Redesign of an 84-residue minibinder against an ACT domain-containing protein

An arginine on a helix is the most distinctive residue of this site on the ACT domain-containing protein from Desulfobacteraceae: two acidic residues of the starting minibinder reached for it at once. The sequence used may be one domain of the full protein.

Target sequence: MEYIRIIAKDRKGLLTEVSELVGRHDINIDAINALSEKGYAQIKLATADNDRALSVLNEAGFKGVPDDNILVGIKDTPGELGRISRQLSENDIDIRAITMIEQNQGINIVAIVTDRDAKAKEILDDILVK

Starting minibinder: MKEIANVKAKFNPNMKGLVFEISDSSLDFPDGKIFVVVDPPKKGEKNVEVIFNASVRKKFSEETQEKIRKAINEAYKEYLKEKQ

Folding the sequences together gives this model.
Amino acid sequence: MEYIRIIAKDRKGLLTEVSELVGRHDINIDAINALSEKGYAQIKLATADNDRALSVLNEAGFKGVPDDNILVGIKDTPGELGRISRQLSENDIDIRAITMIEQNQGINIVAIVTDRDAKAKEILDDILVK
Amino acid sequence: MKEIANVKAKFNPNMKGLVFEISDSSLDFPDGKIFVVVDPPKKGEKNVEVIFNASVRKKFSEETQEKIRKAINEAYKEYLKEKQ
């Protein structure tokens, strides 16, 4: 069962908003899980059509990525992103994309795409958003 | 290693680290581009500290790497003008 992840500011009704939006587009939800973290919420969805669900959610302004994407939480201080980049470069991993997903309470949630995502996840395990 | 013919940089300030998109049709980048992370200059310094991706660091001559660094610093200076 493949999942997608939605990151948003934690608020009441978020889970309902997401599930109703997906349902309005006639996409069946096979599984749903929500976690509240410091300053953000994570919703994991398994649907009958995750690619379409991602498109629908992203077009509506939700920040969604496939579950196999690298999400890291880093301090909102200068040099933290540079530290990650240096660590990946030292392990012969190229960064293909970097996207700010959410910023809250001194923590930045950042999506990273690399040429070797599985190895990158191993290297960055201590800061992964699980 | 190939020398850079064209370098086009983009900047993203929101991450407290400066991210530039580098593209050049004459270079063997995946999909024609890479992203380079740049630490902001330390207080009193004019140029940014560039952290190269492995493909740049390993595939290209120091001369080519310096051309990329120069292009990034030019893009950074343009970013500063827009910020003001």

That arginine is the target's R86, modelled in salt bridges with the binder's D39 and E49. Next to it, the binder's I51 packed on the target's G82, S85 and R86. A second region was a nonpolar strand surface, where the binder's M15 lay against the target's I98, T99 and M100. At the far edge, the binder's K58 paired with the target's D92, and binder residues 53 to 55 met D92, D94 and I95. No binder described here was made or tested in a laboratory; structures and effects on binding alike are computed. Each candidate carried one or more mutations in the reference, the best-predicted design up to that point. All mutations are in the binder.

1. The first candidate combined M15A and N53S. M15, in a loop, packed on the target's I98, T99 and M100. N53, in another loop, packed on D94, and its side chain hydrogen-bonded to the backbone of I95. The pair was predicted to be harmful, and the reference stayed unchanged. The model gave no reliable placement for either new side chain. Alanine is much smaller than methionine, so lost nonpolar contact at position 15 is a likely reason, though N53S may have contributed.

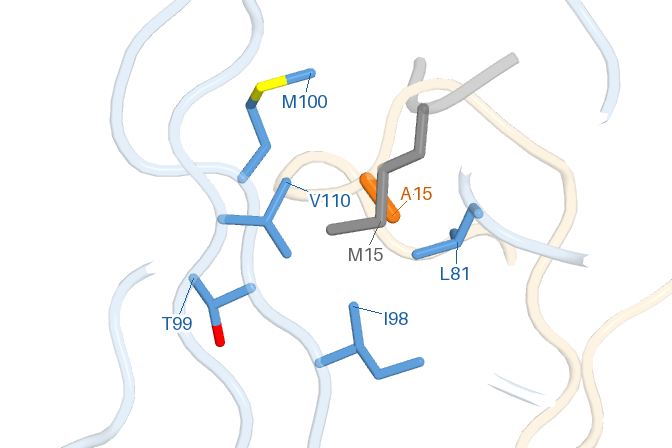
Close-up of M15A laid onto the earlier design's pose, with the old side chain in gray, the new one in orange and the target's L81, I98, T99, M100 and V110 in blue. Here and below, any dashes link polar atoms that lie close in one sampled model; the text counts only contacts that most of the models share.

2. The next candidate carried G17M and I51Q. G17 had no steady contact with the target, whereas I51, in a loop, packed on the target's G82, S85 and R86. Together the mutations were predicted to be strongly harmful, so neither was kept. The new contacts could not be modelled with confidence. Glutamine is polar where isoleucine was greasy, which probably suited this packing position less well; the share due to G17M is unknown.

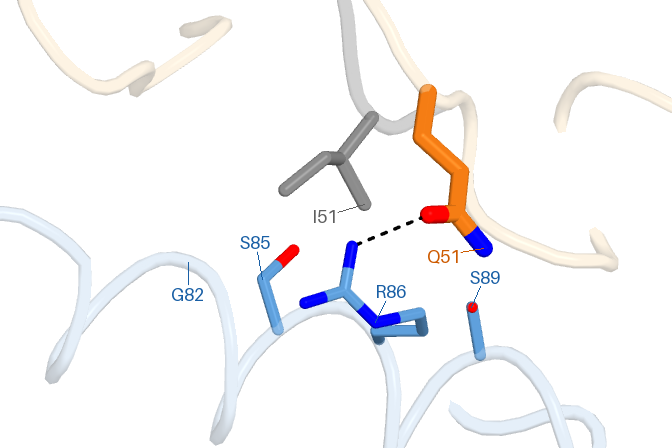
Close-up of I51Q with the target's G82, S85, R86 and S89.

3. Here N14E was joined by R57K. N14, in a loop, only grazed the target's M100. R57, on the binder's first helix, hydrogen-bonded through its side chain to S89, including that residue's backbone. The combination was predicted to be very helpful and became the new reference, with E14 and K57 carried forward. Yet E14 still made only slight contact with M100, and K57 kept just a light touch on S89. The contacts therefore do not explain the gain, nor do they show which mutation produced it.

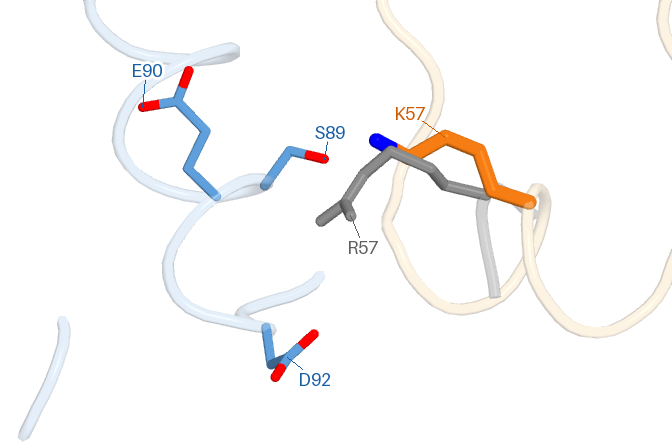
Close-up of R57K with the target's S89, E90 and D92.

4. F35R and A54Y came next. F35, in a strand, packed on the target's I95, R96, A97 and I98. A54, on the first helix, lay against D92 and formed a backbone hydrogen bond with D94. A large loss was predicted, and the reference was retained. Neither replacement could be placed reliably. One likely problem is charge: R35 would bring a positive group towards the target's own R96. The bulk of Y54 may also have mattered.

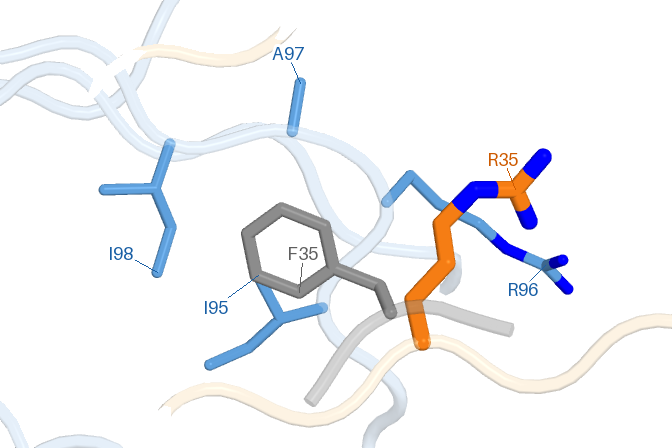
Close-up of F35R with the target's I95, R96, A97 and I98.

5. This candidate paired I51T with N53Q. I51 still packed on the target's G82, S85 and R86, while N53 packed on D94 and hydrogen-bonded through its side chain to the backbone of I95. The change was predicted to be severely harmful, and both original residues stayed. No trustworthy new contacts emerged. Threonine is smaller and more polar than isoleucine, a plausible cause of weaker packing, but the effect of N53Q cannot be separated from it.

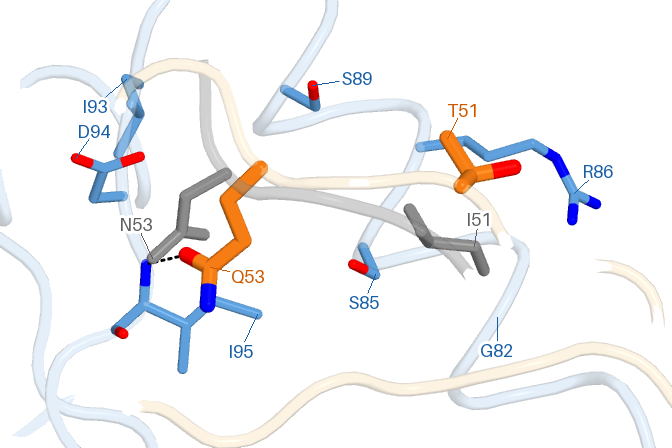
Close-up of N53Q and I51T with the target's G82, S85, R86, S89, I93, D94 and I95.

6. M15F and N53P were then introduced together. In the current reference, M15 packed on the target's I98 and M100; N53 had the same contacts with D94 and I95 as before. The pair was predicted to be helpful, and F15 and P53 entered the reference. F15 now reached the target's L81, I98, T99, M100 and V110, while P53 only brushed S89 and D94. E14 gained packing on M100 and V19 on I98, although F35 lost I95. The broad aromatic side chain probably filled the nonpolar patch better, with P53's part unresolved.

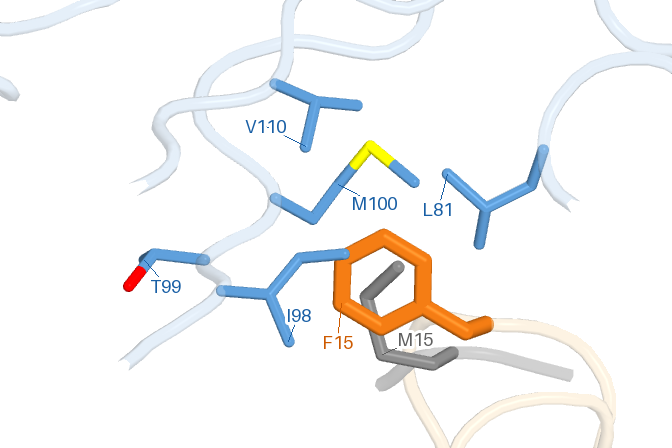
Close-up of M15F with the target's L81, I98, T99, M100 and V110.

7. F15Q was tested alongside K77Q. F15 packed on the target's L81, I98, T99, M100 and V110; K77, on the second helix, had no steady target contact. The result was predicted to be strongly harmful, leaving the reference as it was. The pose was too uncertain to assign new contacts. Because K77 lay away from the interface, the likelier cause is the swap of an aromatic side chain for a polar one at position 15.

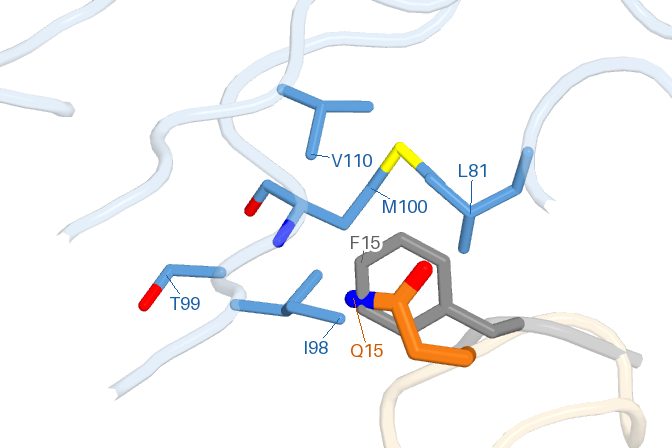
Close-up of F15Q with the target's L81, I98, T99, M100 and V110.

8. Four mutations were combined: L18F, P30H, V37P and S55N. L18 packed on the target's P78, P30 on R96, and V37, in a strand, on L81 and S85. S55 hydrogen-bonded to D94 through both its backbone and its side chain. The set was predicted to be greatly harmful and was dropped. None of the new side chains had a dependable position. Proline is poorly suited to a strand, so V37P may have disturbed the binder itself, but the other three changes also fell on contact residues.

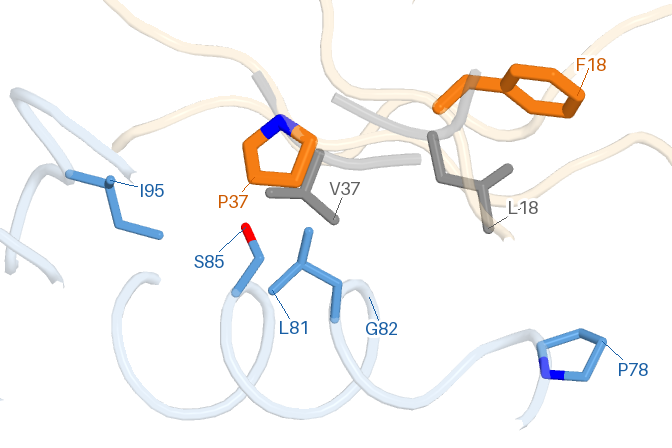
Close-up of V37P and L18F with the target's P78, L81, G82, S85 and I95.

9. This candidate held N12Q, K16G, D39T and I51F. N12 made only passing contact with the target's I98. K16 formed a salt bridge with D76, D39 did so with R86, and I51 packed on G82, S85 and R86. The group was predicted to be highly harmful, and the reference held. Q12 and G16 had no steady contact, T39 made only slight contact with G82, and F51 kept only R86. The loss of two opposite-charge pairs is a likely reason, though not one that can be isolated.

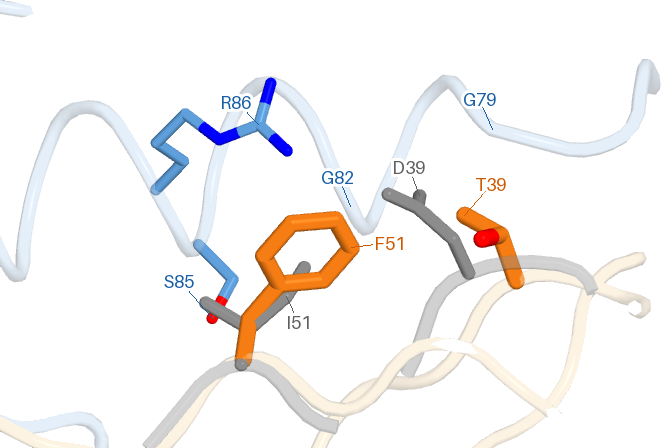
Close-up of I51F and D39T with the target's G79, G82, S85 and R86.

10. E14V, K16A, L18Q and P40L followed. E14 packed on the target's M100, K16 formed its salt bridge with D76, and both L18 and P40 packed on P78. A large drop was predicted, and all four original residues remained. V14 and A16 lost steady contact, Q18 only skimmed L81, and L40 still packed on P78. F15 lost I98, T99 and V110. New contacts from F35 to I95, from V37 to I98, and from the side chain of D39 to the backbone of G79 did not compensate. Losing the charge at position 16 may have contributed.

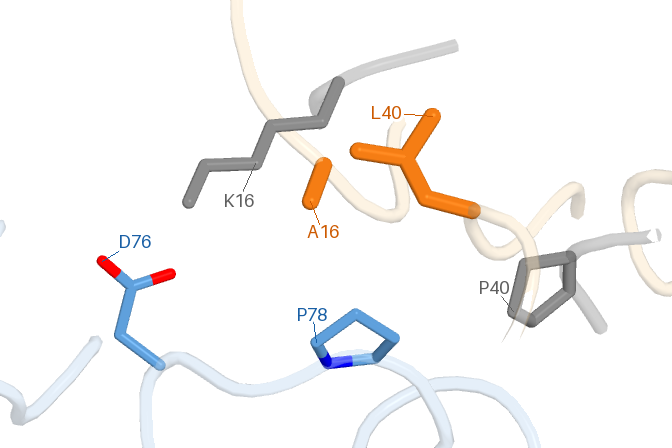
Close-up of K16A and P40L with the target's D76 and P78.

11. The mutations here were E14V, F15K, K16R and P30E. E14 touched the target's M100, F15 filled the patch around L81, I98, T99, M100 and V110, K16 paired with D76, and P30 packed on R96. Together they were predicted to be severely harmful, and none was carried forward. The model could not settle the new contacts. Placing a charged lysine in the nonpolar patch is a likely fault; K16R kept its positive charge, so charge loss there is not the explanation.

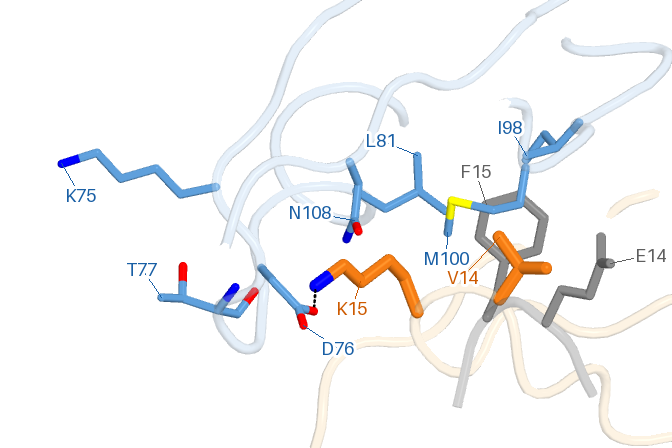
Close-up of F15K and E14V with the target's K75, D76, T77, L81, I98, M100 and N108.

12. E14K, F15V, L18R and I51V made up the following candidate. E14 packed on the target's M100, F15 on L81, I98, T99, M100 and V110, L18 on P78, and I51 on G82, S85 and R86. The combination was predicted to be very harmful, so the reference did not change. The new placements were not reliable. Valine is nonpolar but much smaller than phenylalanine, so F15V probably left part of the patch uncovered; the other mutations prevent a firm assignment.

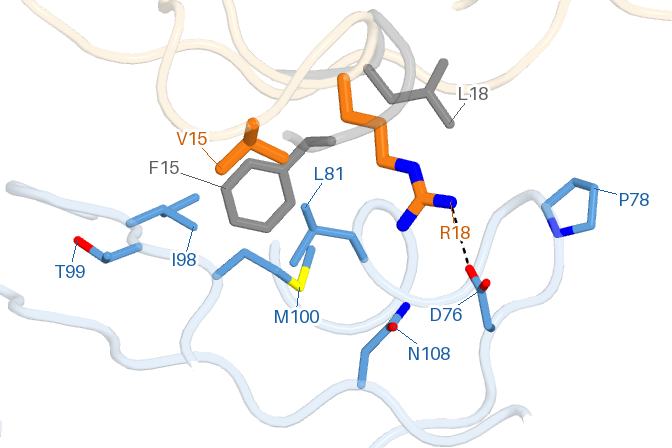
Close-up of F15V and L18R with the target's D76, P78, L81, I98, T99, M100 and N108.

13. F35Y and V37L changed two neighbouring strand positions. F35 packed on the target's R96, A97 and I98, and V37 on L81 and S85. The pair was predicted to be harmful, though less so than many other sets, and was not adopted. Both residues gained contacts: Y35 added I95, and L37 added I95 and I98. The contacts thus do not account for the loss. More contact was not, by itself, a sign of a better design.

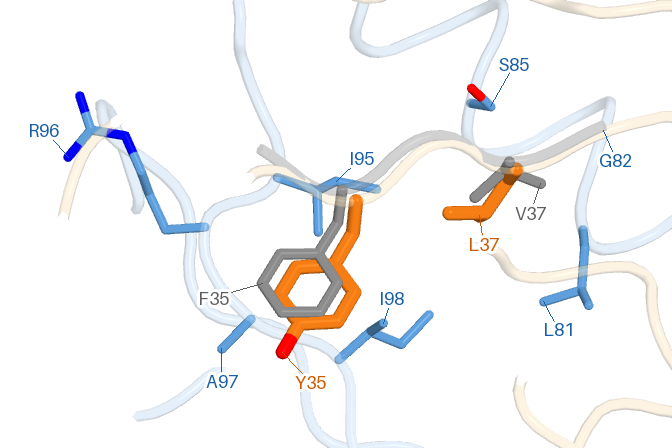
Close-up of F35Y and V37L with the target's L81, G82, S85, I95, R96, A97 and I98.

14. L27V, I34A, F35I and K83Q were combined next. Of these positions only F35 touched the target, packing on R96, A97 and I98; L27, I34 and K83 had no steady contact. The set was predicted to be helpful, and all four mutations joined the reference. I35 packed on I95 and R96 but gave up A97 and I98, while the other three still did not reach the target. The smaller nonpolar side chain may have fitted better, but the contacts do not settle which mutation helped.

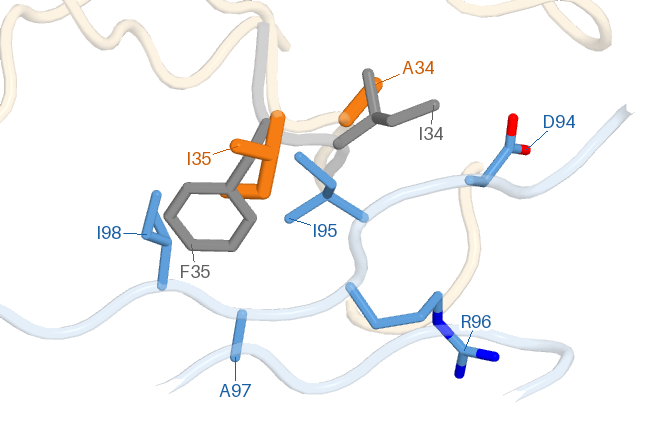
Close-up of F35I and I34A with the target's D94, I95, R96, A97 and I98.

15. This candidate brought together D39N, F52Y, S55D and K58M. D39 formed a salt bridge with the target's R86, and K58 formed one with D92. F52 made a backbone hydrogen bond with S89, and the side chain of S55 hydrogen-bonded to D94. The set was predicted to be strongly harmful, and the reference was kept. New contacts could not be assigned. D39N and K58M each removed a charge that had faced its opposite, a probable weakness, but individual effects remain unknown.

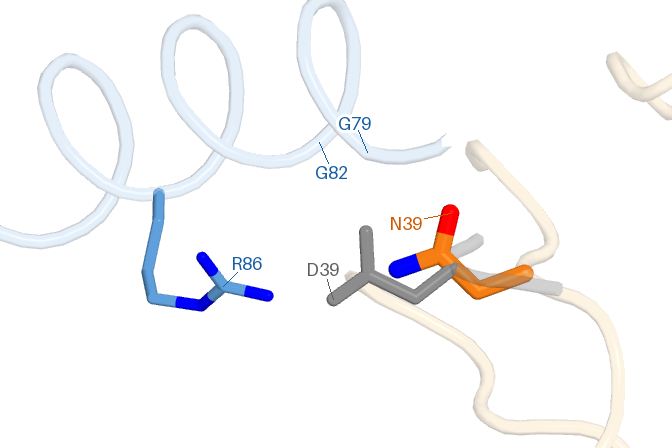
Close-up of D39N laid onto the earlier design's pose, with the target's G79, G82 and R86.

16. F15W and P53A were tried as a pair. F15 packed on the target's L81, I98, T99, M100 and V110, whereas P53 only lightly touched S89 and D94. They were predicted to be greatly harmful, and F15 and P53 stayed. W15 kept all five of the phenylalanine's contacts, and A53 packed on D94. Elsewhere, V19 lost I98 and K58 lost its salt bridge with D92. Tryptophan's larger size may have shifted the fit, although P53A could equally have contributed.

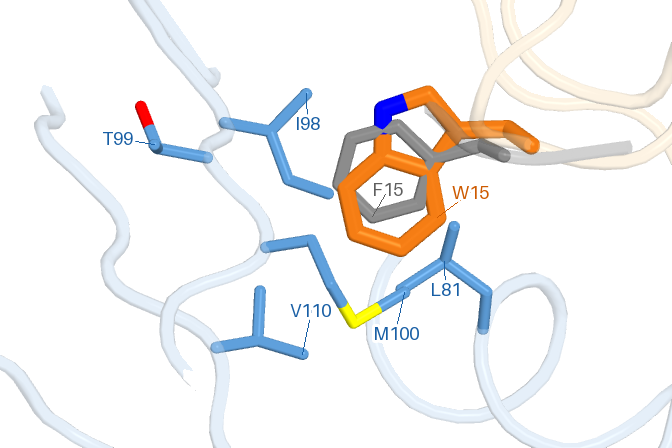
Close-up of F15W with the target's L81, I98, T99, M100 and V110.

17. P30R, D31E, P53L and K58A were introduced together. P30 packed on the target's R96, D31 formed a salt bridge with that same arginine, P53 grazed S89 and D94, and K58 paired with D92. A large loss was predicted, and the reference was unchanged. The new side chains had no dependable placement. Charge offers a likely reason: P30R set a positive group near R96, while K58A removed the partner of D92. D31E kept its negative charge, and its own effect is unclear.

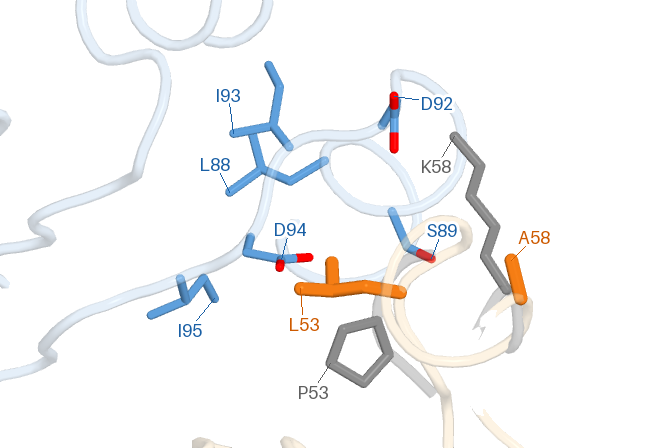
Close-up of P53L and K58A laid onto the earlier design's pose, with the target's L88, S89, D92, I93, D94 and I95.

18. I35W and P40A came as a pair. I35 packed on the target's I95 and R96, and P40, in a loop, packed on P78. The change was predicted to be severely harmful and was set aside. W35 stayed against R96 and hydrogen-bonded through its side chain to that residue's backbone, but lost I95; A40 had no steady contact. Tryptophan may have been too large for this strand position, and the loss at P78 may also have counted.

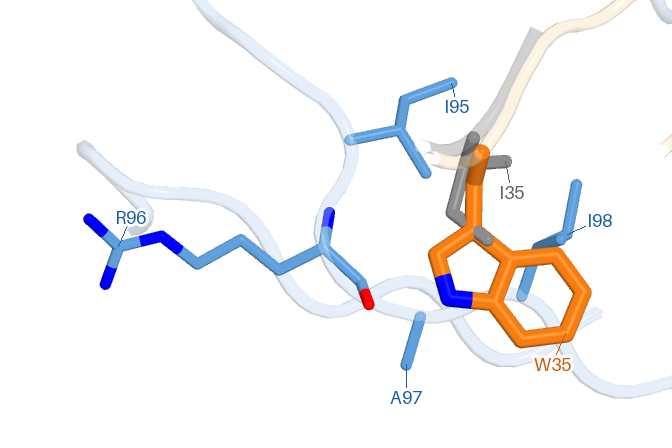
Close-up of I35W with the target's I95, R96, A97 and I98.

19. K16H, V19I, I35F and K57R formed this candidate. K16 paired with the target's D76, V19 packed on I98, I35 packed on I95 and R96, and K57 barely met S89. The set was predicted to be strongly harmful, and the reference remained. H16 lost steady contact, while I19 added L81. F35 packed on R96, A97 and I98, and R57 regained its side-chain hydrogen bonds to S89. Loss of the D76 salt bridge is a likely contributor, since the other positions kept or gained contacts.

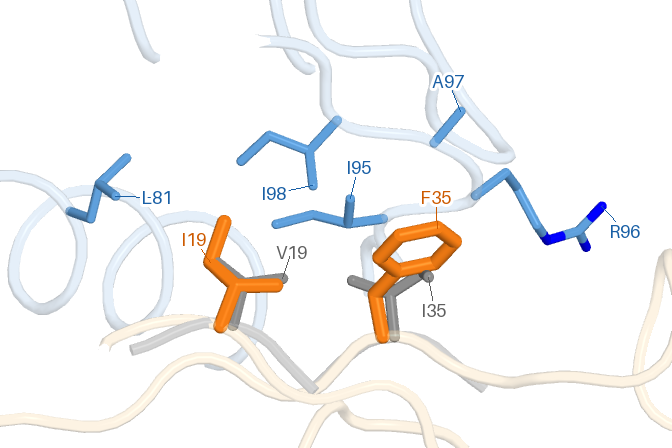
Close-up of I35F and V19I with the target's L81, I95, R96, A97 and I98.

The best design overall was therefore the reference formed by N14E, R57K, M15F, N53P, L27V, I34A, F35I and K83Q. It was predicted to be far better than the starting minibinder, with a confidently modelled interface.

Final minibinder: MKEIANVKAKFNPEFKGLVFEISDSSVDFPDGKAIVVVDPPKKGEKNVEVIFPASVKKKFSEETQEKIRKAINEAYKEYLKEQQ

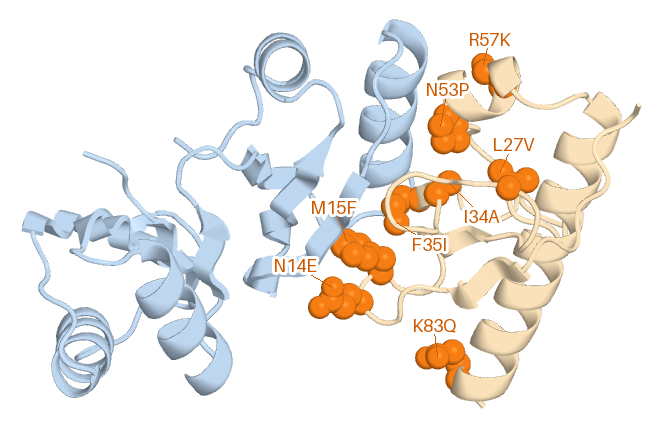
The whole final complex, with the target in pale blue, the binder in pale orange and the side chains that differ from the start shown as orange spheres.

The predictions favor a binder that covers the target's nonpolar patch of L81, I98, T99, M100 and V110 with phenylalanine at position 15. Alanine, valine, glutamine, lysine and tryptophan there all appeared in losing candidates, always with another mutation. Position 51 is best left as isoleucine against G82, S85 and R86; polar, smaller and aromatic replacements all came in harmful sets. At position 35, a medium-sized nonpolar isoleucine beside I95 and R96 is favored over arginine or larger aromatic residues, with the same caution.

Charges should face their opposites: D39 towards R86, D31 towards R96, K16 towards D76 and K58 towards D92. Removing the charge at 16, 39 or 58 occurred only in harmful combinations, though none was tested alone. Positive side chains near R96 are best avoided. Prolines at 30 and 40, beside R96 and P78, and V37 against L81 and S85 also merit keeping, since every set that changed them was predicted to be worse. E14, P53 and K57 belong to the favored design, but their separate value is unproven. Finally, contact number alone is a poor guide: some candidates gained contacts and were still predicted to bind less well.